# Antibody Fv substitutions against an Ig-like domain of human Fc receptor-like protein 3

The target was an Ig-like C2-type domain of human Fc receptor-like protein 3, and the binder was an antibody Fv.

Target sequence: PVLTFRAPRAHTVVGDLLELHCESLRGSPPILYRFYHEDVTLGNSSAPSGGGASFNLSLTAEHSGNYSCDADNGLGAQHSHGVSLRVT

Starting design: VH: QVQLKQSGAELMKPGASVKISCKATGYTITKHFVEWVKQRPGHGLEWIGEINPLFGIVNYNEKFKGKATLTADTSSNTAYMQLSSLTSEDSAVYYCARLARRKDEGVSGDVMEFWGQGTSVTVSS VL: DIQLTQSPASLSASVGETVTITCRASGNINKRLAWYQQKQGKSPQLLVYNANSLEDGVPSRFSGSGSGTQYSLKINSLQPEDFGNYYCQHGYTLPLTFGGGTKLELK

This is the structural model for those sequences.
């Protein structure tokens, strides 16, 4: 799976609404996505018909750090690379 | 060493509200979800909900929406659960627990790795 | 919601015996299953995570197994300190749910 950030502007600042999007190019639905910050679970979201899933945040400076996700369709979890976020 | 210390036992009247505290020591509460679990005497365990104090994320078991309210105070490193409109059905021991990720090849599960000592709430009939 | 059916509800055994407790899920939980032990008057304590991994400090006589909807906890060579209640819990989707528990009593 690949984790991407979607934001209203090119750099992130305190107060922005950020979309964390995770999508696996493989695997049959239903897919359960889990989102992590510094290896601590943020939450999960399922994709019962496939595709990706998103997790939305309202940012503070404390939200900087590494984000990752995993995708699981019952055949084993696949983990994303970590993606760093800096909030100013 | 990680500890979760809960507030003491409560004897309550029907219709009242009670607020249970869960003070963390040995770690910063913003690093983990705090889970809340109900156990009635002689019965099993029932998940109430969870809070991530860093992000302010709260997830409730639908059964407990409107009954339980989860909050946290990061400056005191303490999570709270308030129970409202108490009835005899709310008489139970309530636990807080720290959620943590356990990674294995092909699976990454979250577990309740440390538990508070429990808070007994008794609602008179 | 995924329901967990735990059996047996109660079990008597002697020291030295091997016992097995089962947990059946109403849907696939992808090995996101934990086992907890709760002794009389105490909080639950984690024994097994991810179906078959032992938490640090748990004696090797405990073992978990299973996949999909069928899971079990096995205790080899039962010791007096193993008396108490055992619960399974899934963490696949919200809400989290627990099995109904198994009371393990010394014969």
């Amino acid at each position: 799976p690949v984790l991407t950030f979607r934001a209203p502007r090119a750099h992130t600042v305190v107060g922005d609404l950020l979309e964390l999007h995770c999508e696996s190019l493989r695997g049959s639905p239903p897919i359960l996505y889990r989102f992590y910050h510094e290896d601590v679970t943020l939450g999960n979201s399922s994709a019962p018909s496939g595709g990706g899933a998103s997790f939305n945040l309202s940012l503070t400076a404390e939200h900087s750090g590494n984000y990752s996700c995993d995708a699981d369709n019952g055949l084993g979890a696949q983990h994303s690379h970590g993606v760093s976020l800096r909030v100013t | 060493q990680v500890q979760l210390k809960q507030s003491g036992a409560e004897l309550m009247k029907p219709g009242a509200s009670v607020k249970i505290s869960c003070k963390a020591t040995g770690y910063t509460i913003t690093k983990h979800f705090v889970e809340w679990v109900k156990q009635r005497p002689g019965h099993g365990l029932e998940w109430i909900g969870e809070i991530n104090p860093l992000f302010g994320i709260v997830n409730y078991n639908e059964k407990f929406k409107g009954k339980a309210t989860l909050t946290a105070d990061t400056s005191s490193n303490t999570a709270y659960m308030q129970l409202s409109s108490l009835t005899s059905e709310d008489s139970a021991v309530y636990y807080c627990a720290r959620l943590a990720r356990r990674k294995d090849e092909g699976v990454s599960g979250d577990v309740m790795e440390f538990w508070g000592q429990g808070t007994s709430v008794t609602v008179s009939s | 919601d995924i329901q967990l059916t735990q059996s047996p509800a109660s079990l008597s055994a002697s020291v030295g015996e091997t016992v097995t407790i089962t947990c059946r899920a109403s849907g696939n939980i992808n090995k996101r299953l934990a086992w907890y032990q709760q002794k009389q008057g105490k909080s639950p304590q984690l024994l097994v995570y991810n179906a078959n991994s032992l938490e640090d400090g748990v004696p090797s006589r405990f073992s978990g197994s299973g996949s999909g909807t069928q899971y079990s906890l096995k205790i080899n060579s039962l010791q007096p300190e193993d008396f108490g209640n055992y619960y399974c819990q899934h963490g696949y989707t919200l809400p989290l749910t627990f099995g109904g528990g198994t009371k393990l009593e010394l014969k």

The site lay mainly on the target's strands, including L32, R34, Y36, H37, V40, T41, L42, F55, L57, Y67, D70 and D72. It also took in the helical residues E62 and H63 and the loop residues D39, G74, G76, A77 and H79. Numbering runs sequentially along each chain and follows no antibody scheme.

All structures and binding outcomes described here are predictions, with no experimental measurements behind them. The starting design could not be placed reliably on the target.

## 1. Light-chain N30Y

The light-chain N30Y substitution, in CDR-L1, came out behind the starting design in the prediction. It exchanged a small amide for a large aromatic ring, but neither version had a dependable binding mode, so contacts could not explain the decline. The starting design was kept.

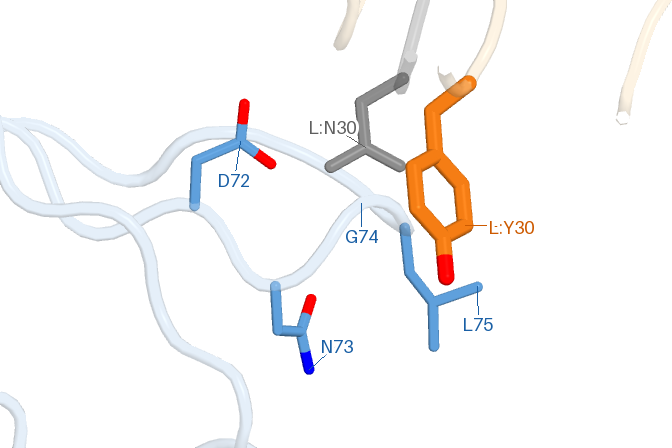
Light-chain N30Y is shown near target D72, N73, G74 and L75, with the old side chain in gray, the new one in orange and target residues in blue. These views use one predicted model apiece and draw its polar contacts as dashes; only those that persist from model to model count as bonds in the text.

## 2. Heavy-chain S108Q

Heavy-chain S108Q, in CDR-H3, ranked worse than the starting design. Glutamine is polar like serine but longer and more flexible. The position of the Fv was uncertain with either residue, leaving no structural explanation, and serine was retained.

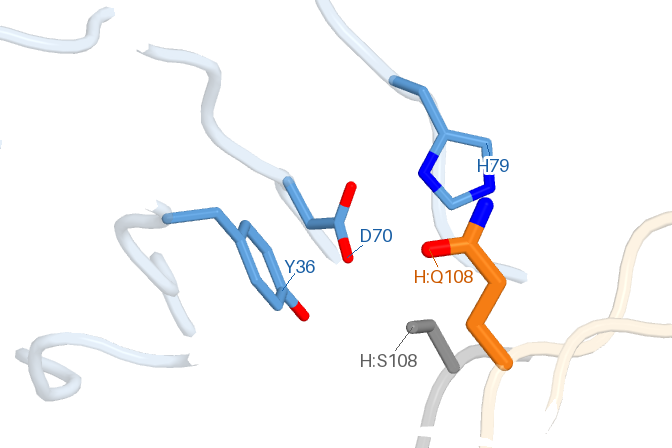
Heavy-chain S108Q is shown with target Y36, D70 and H79.

## 3. Light-chain R32Y

With light-chain R32Y, in CDR-L1, predicted affinity rose. The previously uncertain complex now had a defined arrangement, in which the new tyrosine lay against target R34 and formed a hydrogen bond with it.

Tyrosine suits an arginine partner because its ring offers a flat packing surface and its hydroxyl can accept a hydrogen bond. Removing a positive charge from the vicinity of target R34 probably helped as well. This mutant became the best design so far.

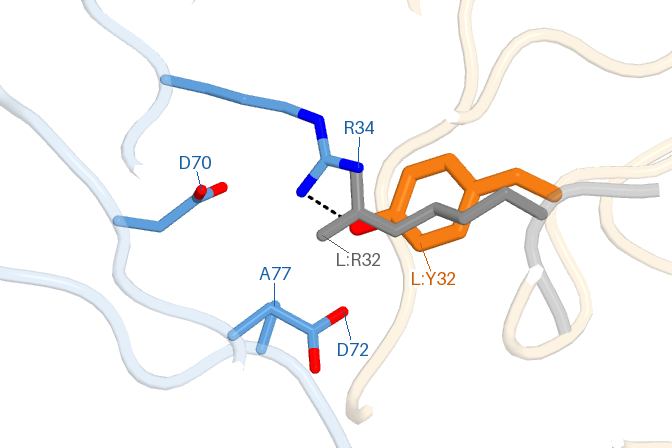
Light-chain R32Y is shown with target R34, D70, D72 and A77.

## 4. Heavy-chain K103R

Heavy-chain K103R, in CDR-H3, left predicted affinity essentially unchanged. The lysine formed a salt bridge with target D39, and the arginine did the same. Either long, basic side chain could evidently reach this carboxylate, and lysine was kept.

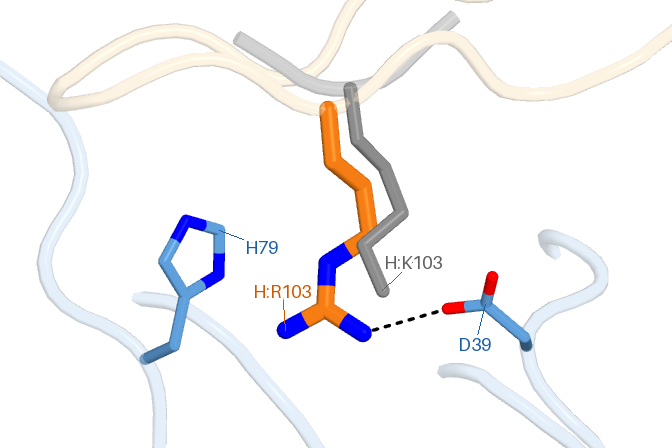
Heavy-chain K103R is shown with target D39 and H79.

## 5. Light-chain N30Y

Light-chain N30Y, now made alongside light-chain Y32, ranked far worse than the best design so far. The asparagine had formed a hydrogen bond with target D72 and rested against target G74. With tyrosine in its place, the Fv could no longer be positioned reliably.

Glycine lets a partner approach the backbone closely, so a compact polar residue may fit here where a bulky ring does not. That inference also agreed with the decline in mutant 1. Asparagine was retained.

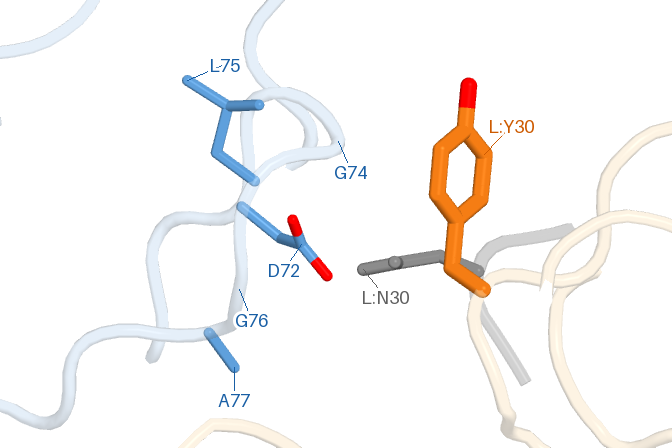
Light-chain N30Y is shown with target D72, G74, L75, G76 and A77.

## 6. Heavy-chain D110L

The heavy-chain D110L substitution, in CDR-H3, was predicted to be harmless but brought no gain. Aspartate's hydrogen bond to target T41 gave way to leucine packing on the same residue, whose hydroxyl and methyl groups allow either kind of contact.

Elsewhere, heavy-chain R101 left target Y36 and lost its salt bridge with target D39, instead touching target V40 and hydrogen bonding to the backbone of target E38. Heavy-chain R102 took over the packing on target Y36, while heavy-chain L54 lost its backbone hydrogen bond to target H63. These changes may have offset one another, and the substitution was not carried forward.

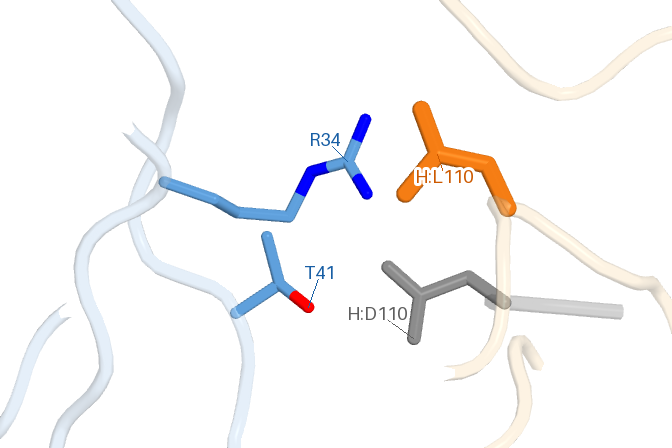
Heavy-chain D110L is shown with target R34 and T41.

## 7. Light-chain L96W

Light-chain L96W, in CDR-L3, came out ahead in the prediction. The leucine had made no consistent contact with the target, and the tryptophan only grazed target N44, which hardly explained the gain.

This part of CDR-L3 commonly lies near the junction of the two variable domains, so the larger ring may have supported the neighboring loops. The mutant became the best design so far.

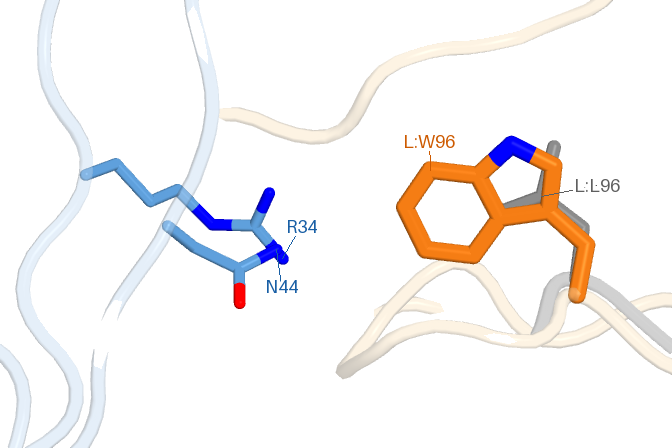
Light-chain L96W is shown with target R34 and N44.

## 8. Heavy-chain F33V

The modelled interaction got stronger with heavy-chain F33V, in CDR-H1. Phenylalanine had packed against target L42, whereas the smaller valine made only marginal contact with target V40 and T41.

Heavy-chain N52 gained a hydrogen bond to the backbone of target T41, and heavy-chain R101 gained packing against target D39. Heavy-chain K103 gave up its salt bridge with target D39 and lay against target H79. Removing the ring may have let the surrounding loops settle more favorably, outweighing the lost contacts. V33 was carried forward with light-chain Y32 and W96.

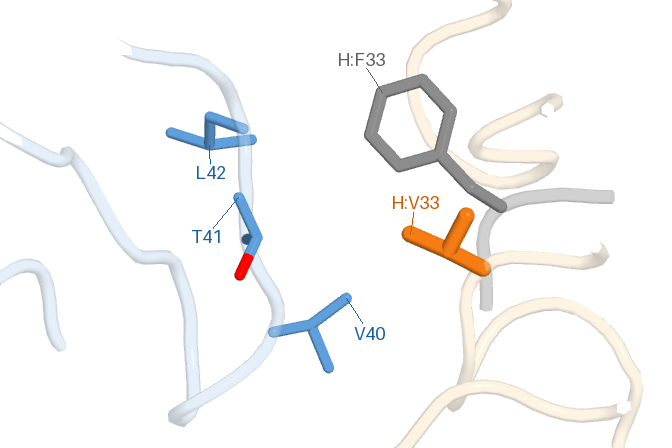
Heavy-chain F33V is shown with target V40, T41 and L42.

## 9. Heavy-chain K103R

In the background containing heavy-chain V33, heavy-chain K103R ranked level with the best design so far. Lysine's packing on target H79 was replaced by an arginine salt bridge with target D39, and heavy-chain R101 gained a hydrogen bond to target H79.

Restoring the salt bridge thus gave no predicted advantage, perhaps because such pairs must compete with water. Lysine again stayed.

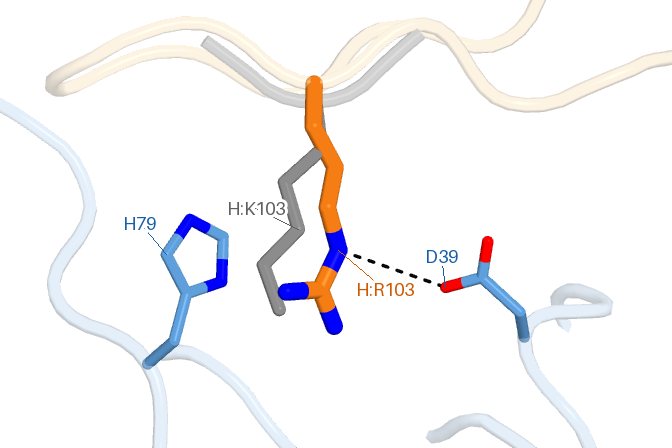
Heavy-chain K103R is shown with target D39 and H79.

## 10. Heavy-chain G106D

Heavy-chain G106D, in CDR-H3, made no appreciable difference to predicted affinity. Both residues formed a backbone-to-backbone hydrogen bond with target A77, a contact that requires no particular side chain. Heavy-chain E105 gained a backbone hydrogen bond to target H79, while heavy-chain L54 lost contact with target E62. Glycine was retained.

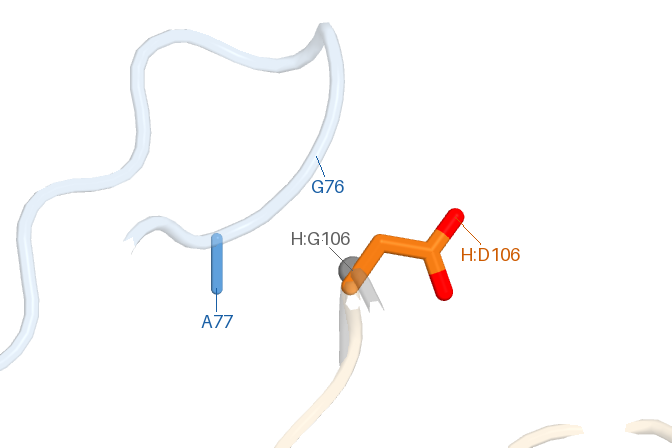
Heavy-chain G106D is shown with target G76 and A77.

## 11. Light-chain Y32R

Predicted affinity fell with light-chain Y32R, which restored the starting residue. Tyrosine's packing and hydrogen bond with target R34 disappeared. The arginine formed a salt bridge with target D72, but also placed its positive charge close to that of target R34.

Heavy-chain S108 gained a backbone hydrogen bond to target R34, heavy-chain D110 formed a salt bridge with it, and light-chain N30 packed on target D72. However, heavy-chain N52 lost its bond to the target T41 backbone, and heavy-chain R101 no longer packed on target D39. Together with mutant 3, this suggested that a neutral aromatic partner for target R34 mattered more than added salt bridges. Tyrosine was kept.

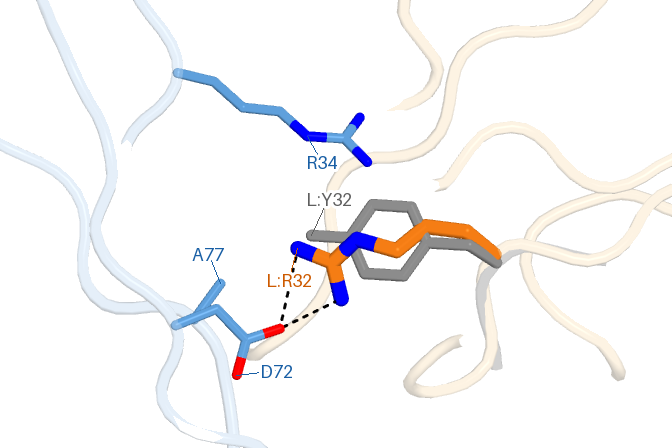
Light-chain Y32R is shown with target R34, D72 and A77.

## 12. Heavy-chain E105P

Heavy-chain E105P, in CDR-H3, was neutral in the prediction. Neither residue contacted the target consistently, although light-chain T93 lost its packing on target L32. The loop apparently tolerated both the loss of a charge and proline's restricted backbone. The substitution was not adopted.

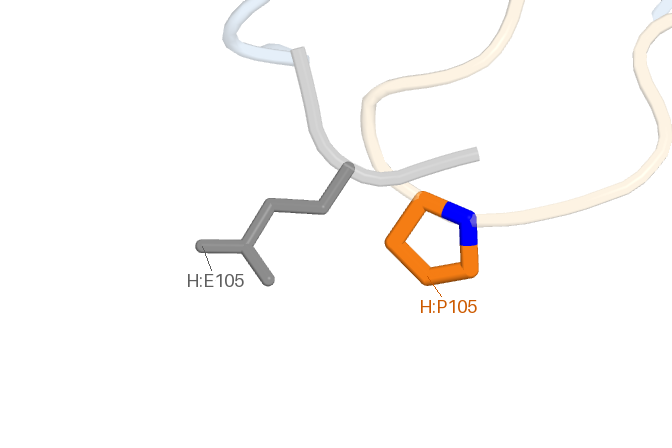
Heavy-chain E105P is shown with the old binder laid onto the new pose and no target residue close enough to be drawn.

## 13. Heavy-chain D110E

With heavy-chain D110E, the modelled interaction was about as strong as before. The longer glutamate kept the negative charge but packed on target T41 instead of hydrogen bonding to it. As with leucine in mutant 6, that hydrogen bond appeared replaceable. Aspartate remained.

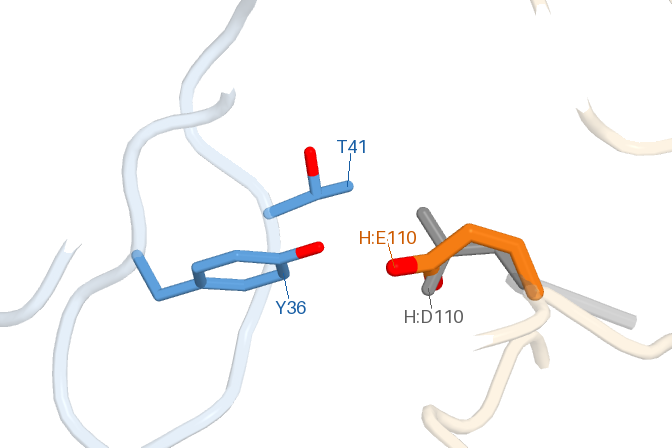
Heavy-chain D110E is shown with target Y36 and T41.

## 14. Heavy-chain R101W

The heavy-chain R101W substitution, in CDR-H3, was predicted to be harmful. Arginine had packed on target Y36 and D39 while forming salt bridges with target D39 and D70. Tryptophan preserved the packing, extended it to target H79 and hydrogen bonded to target Y36, but could not pair with the acidic residues.

Heavy-chain D110 shifted its hydrogen bond from target T41 to Y36, now packing on the threonine, and light-chain Y32 gained a hydrogen bond to target D72. Heavy-chain L54 lost contact with target E62, and light-chain Y92 lost its backbone hydrogen bond to target R34. Loss of the positive charge beside the aspartates was the likeliest cause of the decline, and arginine was kept.

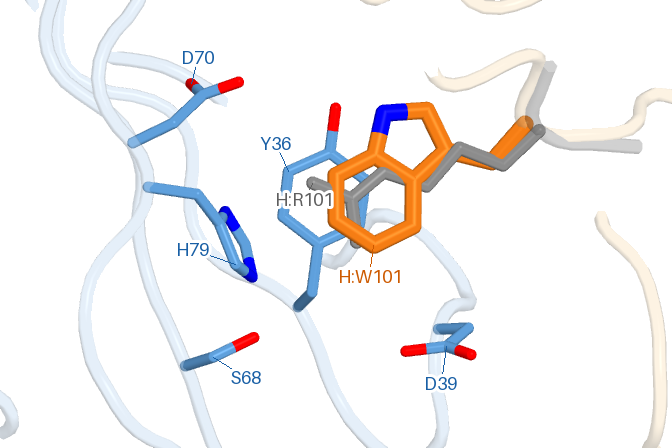
Heavy-chain R101W is shown with target Y36, D39, S68, D70 and H79.

## 15. Heavy-chain G106L

Heavy-chain G106L ranked about the same as the best design so far. Leucine preserved the backbone hydrogen bond with target A77 and added packing on target G76, without predicted benefit. As with aspartate, the backbone contact seemed to matter more than the side chain, and glycine stayed.

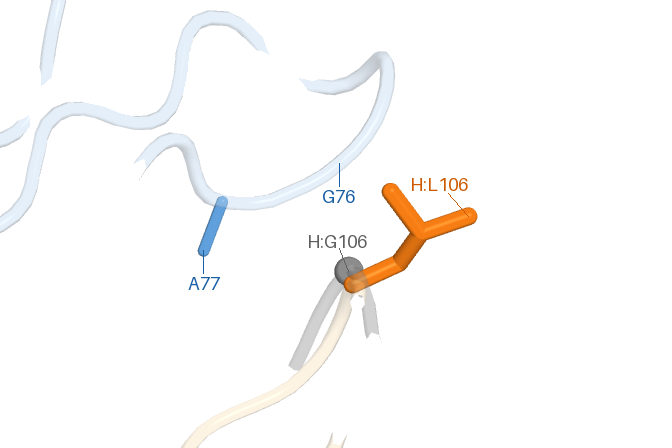
Heavy-chain G106L is shown with target G76 and A77.

## Final design

The best design overall was mutant 8, which carried light-chain R32Y and L96W together with heavy-chain F33V. It ranked far better than the starting design, and its interface was predicted with confidence.

Final sequence: VH: QVQLKQSGAELMKPGASVKISCKATGYTITKHVVEWVKQRPGHGLEWIGEINPLFGIVNYNEKFKGKATLTADTSSNTAYMQLSSLTSEDSAVYYCARLARRKDEGVSGDVMEFWGQGTSVTVSS VL: DIQLTQSPASLSASVGETVTITCRASGNINKYLAWYQQKQGKSPQLLVYNANSLEDGVPSRFSGSGSGTQYSLKINSLQPEDFGNYYCQHGYTLPWTFGGGTKLELK

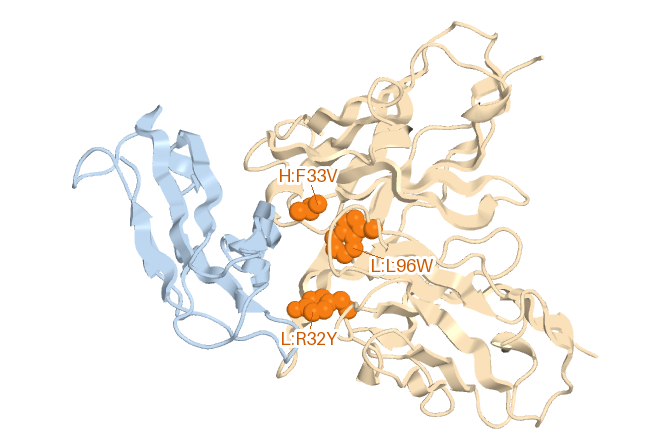
The whole final complex is shown with the target in pale blue, the binder in pale orange and the side chains that differ from the start as orange spheres.

## What the predictions favored

On the light chain, the predictions favored tyrosine at position 32 against target R34 and a compact asparagine at position 30 beside target G74. Light-chain Y92 and T93 covered target L32, and the Y92 backbone also bonded to target R34. Tryptophan was preferred to leucine at light-chain 96, despite little direct contact.

On the heavy chain, arginine at position 101 suited target Y36, D39 and D70. Valine was preferred to phenylalanine at position 33, a change accompanied by heavy-chain N52 reaching the target T41 backbone. Heavy-chain F55 packed among target H37, L42, L57, H63 and Y67, flanked by heavy-chain L54 on target E62 and H63 and heavy-chain I57 on target F55. These CDR-H2 residues were never varied, so their individual importance remained untested.

Heavy-chain positions 103, 105, 106 and 110 tolerated the replacements tried without predicted gain. The predictions argued against a positive charge at light-chain 32, a bulky ring at light-chain 30 and trading the charge of heavy-chain R101 for aromatic packing. Glutamine at heavy-chain 108 was also disfavored, though it was tested only in the poorly defined starting complex.